User: Which surface does my 65-residue minibinder cover on its target, a RimJ/RimL family N-acetyltransferase from the Terrabacteria group?

Target: MIRTELLAAVPTLRSPRLLLRPMGPQYFPQVWRVLADPELARLTGTHHRFTEQQVRDHLARVGTDRTRADWAIVRKEDNSFLGEVVLDELDEPNGSMNYRISLRETKICGQGYGTEAGRAVVNFGLAVLGLHRISLEVFSFNERAMASYRKLGFRPEGVLREALCWEGRRYDAHLMAVLASDLVDSPADSAVDSAVGGTATPAPDIDTAAATTEPVPGGTRS

Starting binder: PSLLERVVAAHAPGGRPEYLVGVRYRDIVEVVVRVYYPRENVTRVYRFRFTFERGRAVKLVIEEL

Predicted structure:
């Protein structure tokens, strides 16, 4: 049973270094700056050029759209916006959603933030929201993303041959998915590292009053 | 130890917990915990749902996923 009320009232997710805050209009400057990055357009195979108004309209609607969940990735240390992570295209009868993540720049990608954010979202989707399946497409040249997705438990399901035409060249799109049953199976790399390290992720603090969540990036919050 | 840590230890004796995700909405906190039991060599996943009233936990529902 999918708890679609959590899509309309998207909760903040937490990880050791990140806050995944509900996406909204307050993030327009940051989202707009990321969308202007031509490398991001290449990595996502995005041929469309969005107008400022289209982006503003999307951000205004995203917080009430029960077919998706959109988060701003915020680094706790300095409250900086690192990118976005999204579950979208809800297929409620089949219990599935599509997964997408975009980080603002390449140097951020090398520090494991994408995998950390992705783990929180995948765990939320499968264990809290009640999805059976989360799937994605990733283009063949995006090796960093594929490695991250394997760490998150996504497994390959097929290849869409020459699905992208980019600057006169053709590239395959790789299909991957992770299932609810995979929650009991850790990826070999992650499971070994966790067991050897002996240090569990700190338990969330639940002894205090309800946390106040504010959607404004860089805003004052206690 | 926190309330959550005490509850997890009581529910899963001998287990090694990994906290997968926690969410808060309204007066509810849910935490998903993956527990590896080394003696049995099995892994189980639980959802702990706490209902709070005036800052105090007043209800707990535990479900194995």
């Amino acid at each position: 049973m999918i708890r679609t009320e959590l899509l309309a009232a998207v909760p903040t997710l937490r990880s050791p270094r990140l806050l995944l805050r509900p996406m909204g209009p307050q993030y327009f400057p940051q989202v707009w700056r990321v969308l202007a990055d031509p490398e991001l357009a290449r990595l996502t195979g995005t041929h469309h050029r969005f107008t400022e108004q289209q982006v503003r309209d999307h951000l205004a609607r995203v917080g009430t759209d029960r077919t998706r969940a959109d988060w701003a990735i915020v680094r706790k240390e300095d409250n900086s916006f690192l990118g976005e992570v999204v579950l979208d295209e809800l297929d409620e009868p089949n219990g599935s959603m599509n997964y997408r993540i975009s980080l603002r720049e390449t140097k951020i990608c090398g520090q494991g933030y994408g995998t950390e954010a992705g783990r929180a979202v995948v765990n939320f989707g499968l264990a809290v929201l009640g999805l059976h399946r989360i799937s994605l497409e990733v283009f063949s040249f995006n090796e960093r993303a594929m490695a991250s997705y394997r760490k998150l438990g996504f497994r390959p399901e097929g290849v869409l041959r020459e699905a992208l035409c980019w600057e006169g060249r053709r590239y395959d799109a790789h299909l991957m998915a992770v299932l609810a049953s995979d929650l009991v199976d850790s990826p070999a790399d992650s499971a070994v590292d966790s067991a050897v390290g002996g240090t569990a992720t700190p338990a969330p603090d639940i002894d205090t009053a309800a946390a106040t969540t504010e959607p404004v990036p860089g805003g004052t919050r206690s | 130890p926190s309330l959550l840590e005490r509850v997890v230890a009581a529910h899963a004796p001998g287990g090694r917990p990994e906290y997968l995700v926690g969410v808060r909405y309204r007066d509810i906190v849910e935490v998903v915990v993956r527990v590896y039991y080394p003696r049995e060599n099995v892994t189980r996943v639980y959802r702990f749902r706490f209902t709070f009233e005036r800052g105090r936990a007043v209800k707990l529902v535990i479900e194995e996923l």

Advisor: It covers a target helix bearing Asn123, Phe124 and Ala127, an N-terminal patch around Arg3, and C-terminal residues including Leu183, Pro204 and Ile206. Every structure and binding outcome here is computed rather than measured.

User: Would one expect the G22V mutant to bind less well than the start?

Advisor: No, better binding is predicted. Binder Gly22, on strand 2, only grazes the target. Valine makes a backbone-to-backbone hydrogen bond with target Arg14 and rests against Arg14 and Pro204, while binder Arg24 gains backbone pairing with target Thr12. Valine's preference for strands plausibly supports this pairing. G22V is kept.

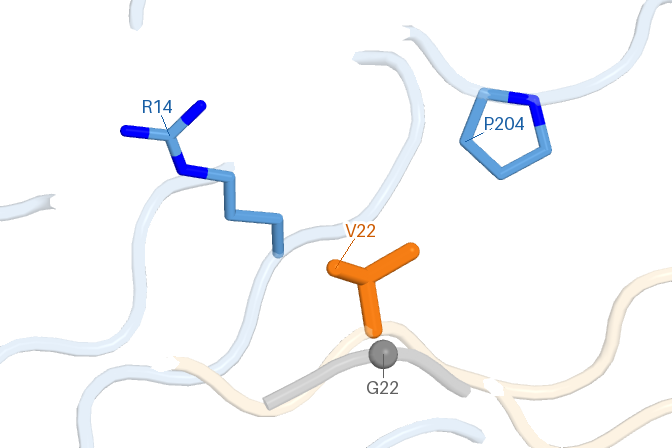
G22V beside target Arg14 and Pro204, with the old side chain gray, the new orange and target residues blue. Only one of the repeated predictions is pictured each time, with dashes for its possible hydrogen bonds; the text counts only contacts that most of the models share.

User: Does L65E bind more tightly than the best design so far?

Advisor: No, far less tightly in the prediction. The binder's terminal Leu65 lies against target Ala127; glutamate finds no lasting contact, and the binder sits differently. A charge probably suits this nonpolar spot poorly.

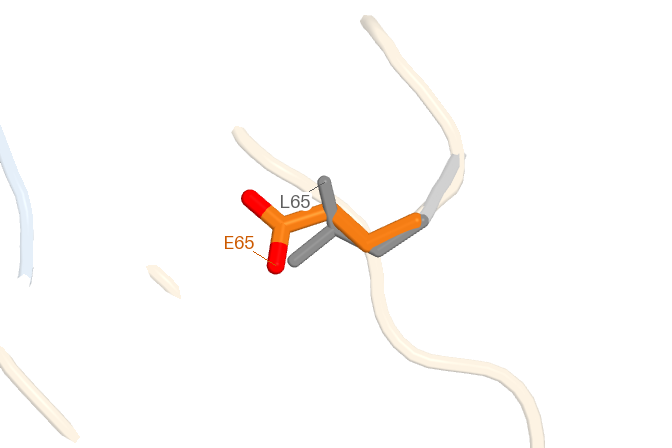
L65E, with the old binder overlaid on the new pose and no target residue near enough to draw.

User: Would L20F leave binding unaffected?

Advisor: No, predicted binding drops sharply. Binder loop residue Leu20 touches target Asn123 and hydrogen-bonds to it through the backbone. With phenylalanine, the binder cannot be placed reliably, so crowding by the ring is only a guess.

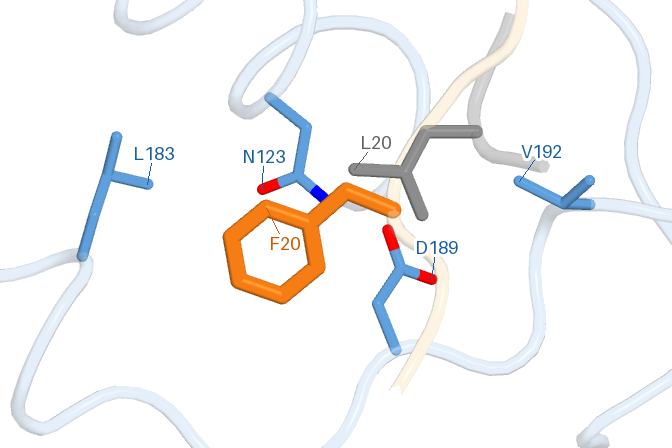
L20F with target Asn123, Leu183, Asp189 and Val192.

User: Characterise the effect of V22Y/Y36N.

Advisor: Unfavourable: modelled binding suffers. Binder Tyr22 reaches target Ile206, but the backbone bonds to target Arg14 and Thr12 disappear, suggesting that the ring disrupts strand pairing. Binder position 36 has no stable contact either way, though its substitution could affect the fold.

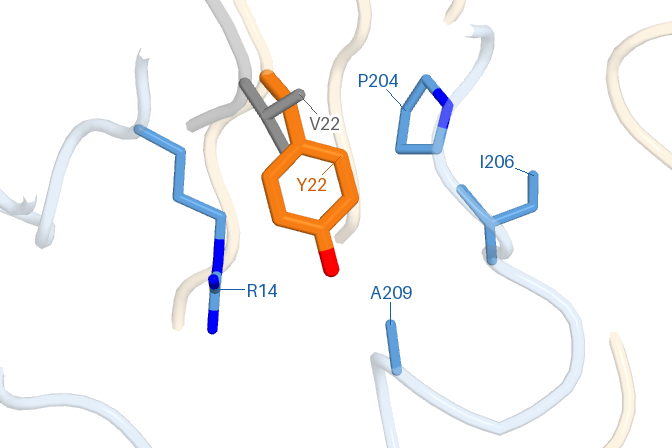
V22Y with target Arg14, Pro204 and Ile206.

User: Is the R24E/R49E mutant expected to bind less well?

Advisor: No, much better binding is predicted. Binder Arg24 and Arg49 sit near target Arg14 and Arg3 respectively, positive against positive. Glu24 keeps the backbone bond to target Thr12 and forms a salt bridge with Arg14, while Glu49 only brushes Arg3. Better charge matching probably outweighs a few contacts lost elsewhere, though neither substitution can be credited alone. Both carry forward.

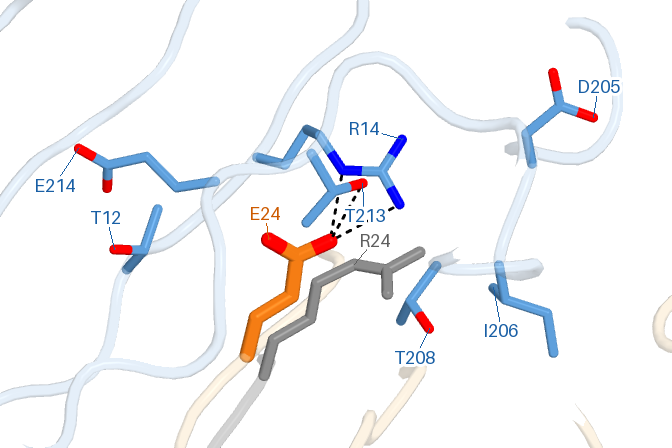
R24E with target residues including Thr12, Arg14 and Asp205.

User: Does R26V tighten binding?

Advisor: No, it is predicted to loosen it. Neither side chain at this binder loop position touches the target consistently, so the contacts don't explain the loss.

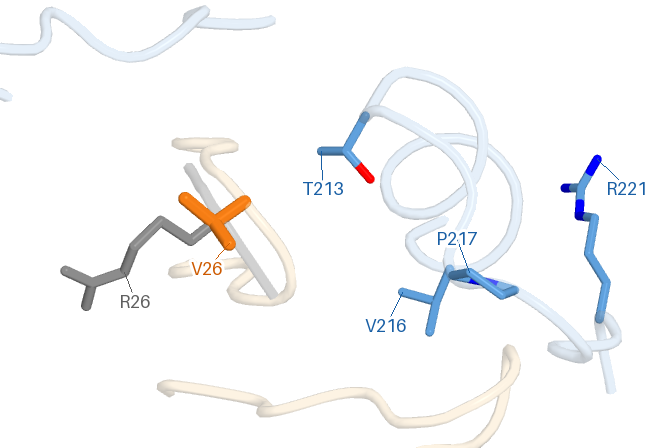
R26V with target Thr213, Val216, Pro217 and Arg221.

User: Is it true that D27Y leaves binding unchanged?

Advisor: No, computed binding falls. This neighbouring binder loop position also lacks a lasting contact before or after, leaving the cause unclear.

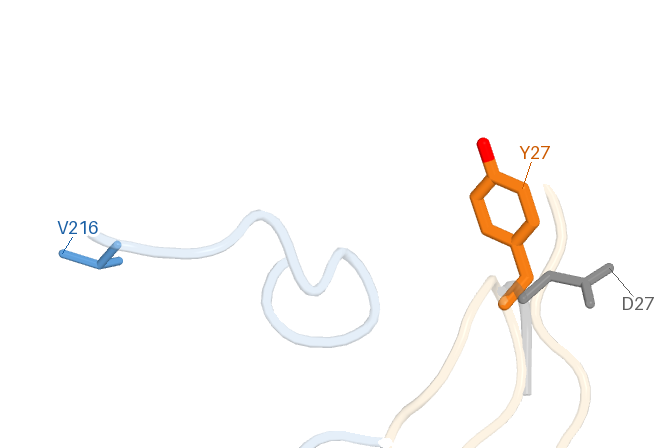
D27Y with target Val216.

User: How would you characterise Y19F/V32I?

Advisor: Unfavourable: predicted binding weakens. On binder strand 1, Phe19 keeps tyrosine's contacts with target Ala203 and Pro204. On strand 3, Ile32 touches target Val128 as well as Ala127. However, the binder shifts, and its Val45 and Arg47 lose packing against target Val184 and Val128. Either substitution could be responsible.

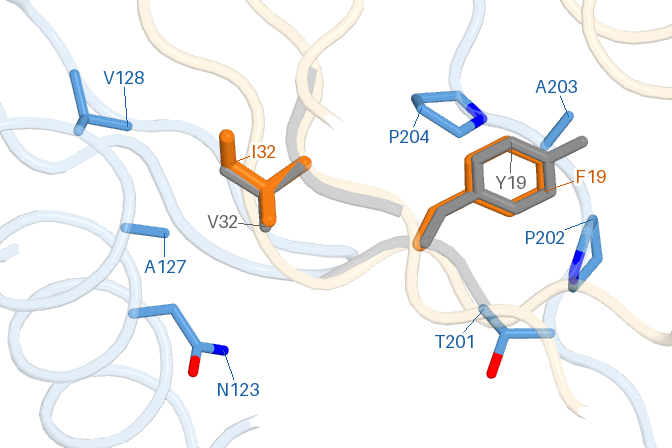
Y19F/V32I with target Ala127, Val128, Ala203 and Pro204.

User: Would one expect L4N/R34F to bind less well?

Advisor: Yes, far weaker binding is expected, with a shifted pose. In the binder's helix, Leu4 lies against target Pro204 and Ile206; asparagine trades the proline packing for a hydrogen bond to its backbone. Binder Arg34 bonds to the backbone of target Leu183 and pairs with Asp189, whereas phenylalanine instead touches Ala188 and Ala191. Both exchanges may be costly.

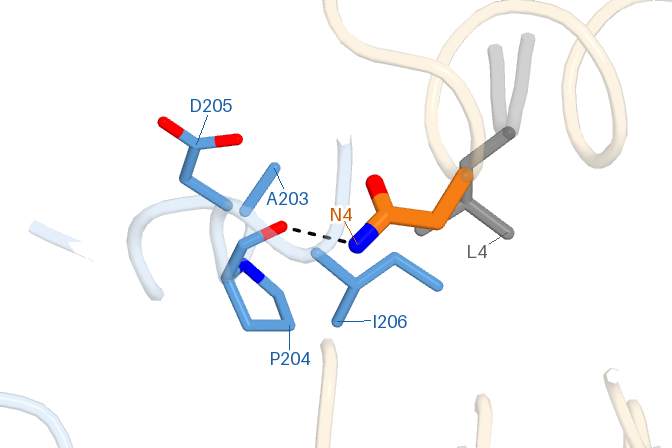
L4N with target Ala203, Pro204, Asp205 and Ile206.

User: Does the L20S mutant hold the target more tightly?

Advisor: No, less tightly, as modelled. Binder Ser20 still touches target Asn123 and adds a hydrogen bond to it, which apparently cannot replace leucine's larger nonpolar surface.

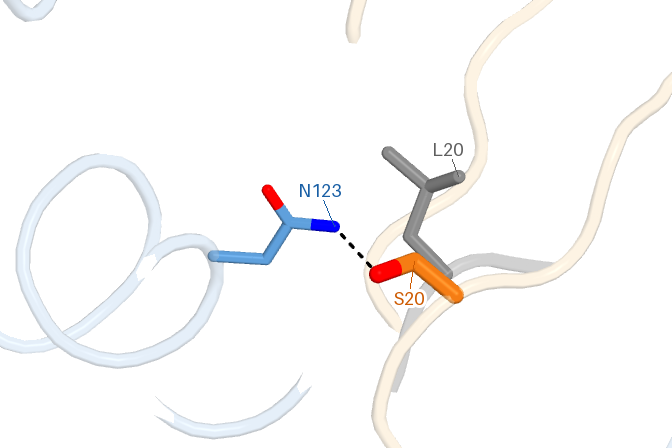
L20S with target Asn123.

User: Would binding be unaffected by E18L/V22G?

Advisor: No, it is predicted to drop steeply. Binder Leu18 reaches target Asp189 and Thr201, where glutamate has no regular partner. Binder Gly22 retains the backbone bond but loses valine's packing against target Arg14 and Pro204. The G22V result suggests that this loss matters, although E18L may contribute.

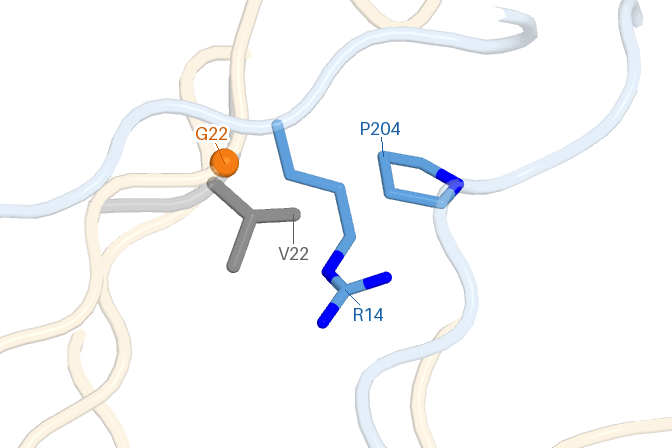
V22G with target Arg14 and Pro204.

User: Describe the effect of V21L.

Advisor: Strongly unfavourable for predicted binding. Binder loop residue Val21 nestles against target Ala120 and Asn123. Leucine keeps both and adds Phe124, so lost contacts are not the explanation. Perhaps the longer side chain fits poorly against the helix.

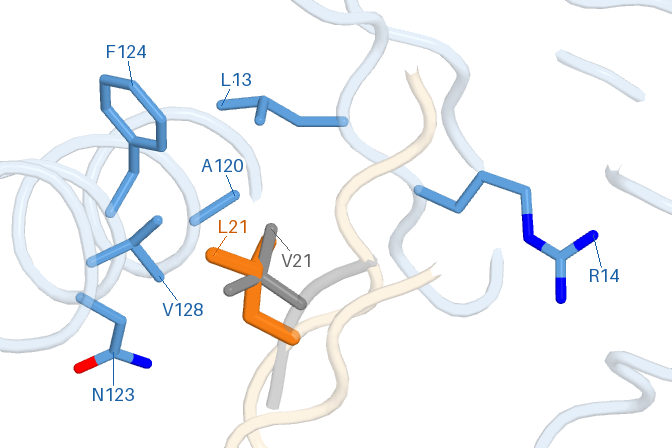
V21L with target residues including Ala120, Asn123 and Phe124.

User: Is V23W/R47M predicted to bind less well?

Advisor: Yes, much weaker binding is predicted. Binder Val23 sits against target Pro11, Leu13 and Phe124. Tryptophan also reaches Leu6 and Val128, but the binder shifts and its Tyr25 loses target Arg3, Leu6 and Pro11. Binder Met47 keeps arginine's contact with target Val128 and removes a like charge near Arg3. Tryptophan's bulk seems the likelier cause, but no mutant isolates it.

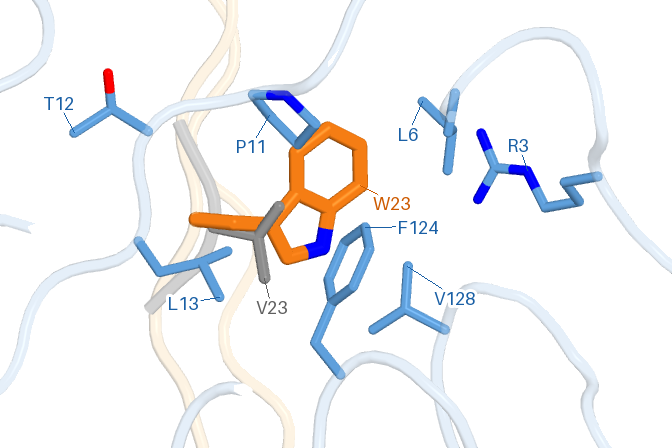
V23W with target Leu6, Pro11, Leu13, Phe124 and Val128.

User: Does E30Q bind more tightly than the best design so far?

Advisor: No, less tightly by prediction. Glu30, on binder strand 3, forms a salt bridge with target Arg3. Neutral glutamine hardly reaches that arginine, and binder Tyr25 loses its hydrogen bond to it, so the negative charge appears useful.

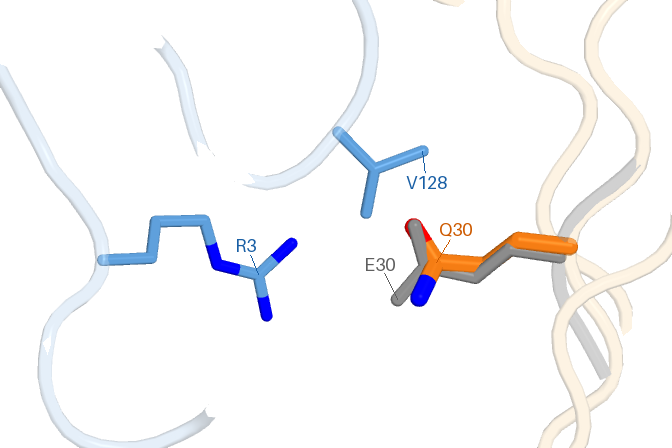
E30Q with target Arg3 and Val128.

User: Is it true that V32P makes no difference?

Advisor: No, computed binding rises. Binder Pro32 keeps valine's contact with target Ala127 and adds Val128, while binder Leu20 regains its backbone bond to target Asn123. Y19F/V32I gains these too, so they cannot be the whole explanation. Proline often disrupts strands, but its rigid ring may suit this local shape. V32P is kept.

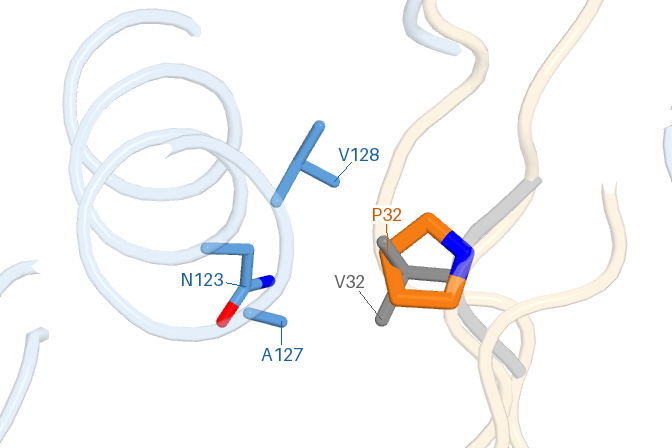
V32P with target Asn123, Ala127 and Val128.

User: Characterise the effect of R44S.

Advisor: Neutral: predicted binding is about the same. Neither arginine nor serine at this position on binder strand 4 engages the target steadily. Arg44 stays.

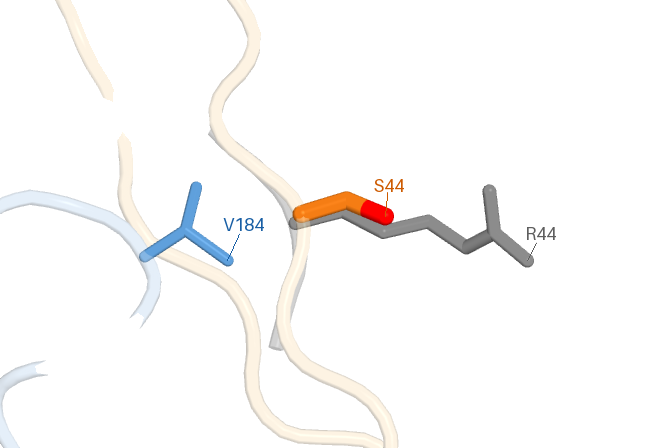
R44S with target Val184.

User: Is poorer binding expected from F52Y?

Advisor: No, comparable binding is predicted. Phe52, on binder strand 4, contacts target Ile206 and Ala210. Tyrosine instead bonds to the Ile206 backbone and touches Ala209, apparently an even trade. Phe52 stays.

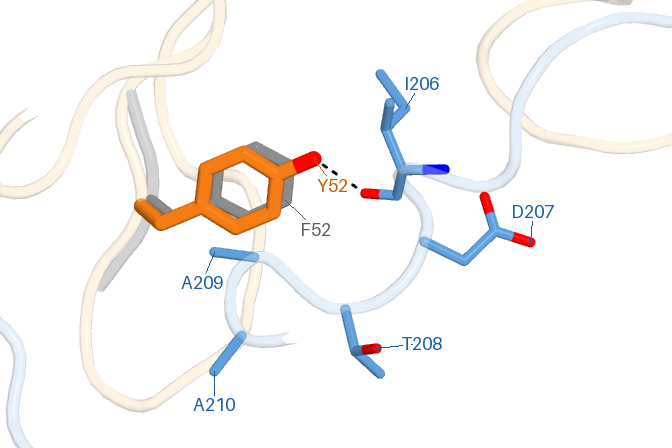
F52Y with target Ile206, Ala209 and Ala210.

User: Which design is best overall, and what does this target want?

Advisor: The best carries G22V/R24E/V32P/R49E and is predicted to bind far better than the start, with a confidently modelled interface.

Its sequence is: PSLLERVVAAHAPGGRPEYLVVVEYRDIVEVPVRVYYPRENVTRVYRFEFTFERGRAVKLVIEEL

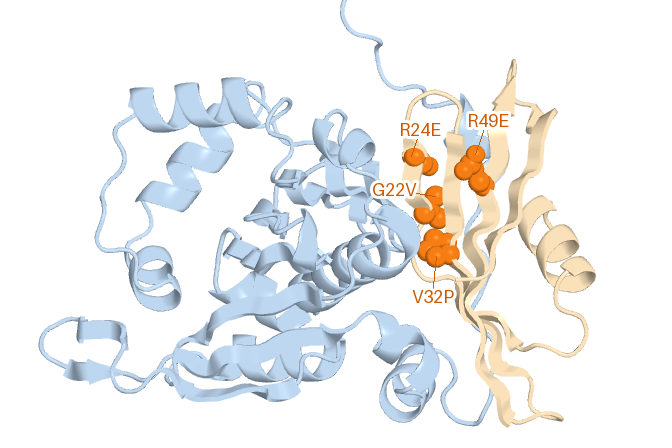
The final complex, with the target pale blue, the binder pale orange and side chains that differ from the start as orange spheres.

The predictions favour a binder strand paired with the backbone of target Thr12 and Arg14, with compact valines at binder positions 21 to 23. They favour acidic side chains facing the target's arginines: Glu24 for Arg14, and Glu30, perhaps helped by Glu49, for Arg3.

Around that core, the preferred binder sets Leu20, Pro32 and Leu65 against the target helix spanning Asn123 to Val128. It also retains Leu4 against target Pro204 and Ile206, and Arg34 bonded to target Leu183, though these two are only tested together.

On the binder, the predictions argue against larger side chains at 21 to 23, glycine at 22, serine or phenylalanine at 20, glutamate at 65, and the arginine pair at 24 and 49. They also favour keeping Arg26 and Asp27, for reasons the contacts do not reveal.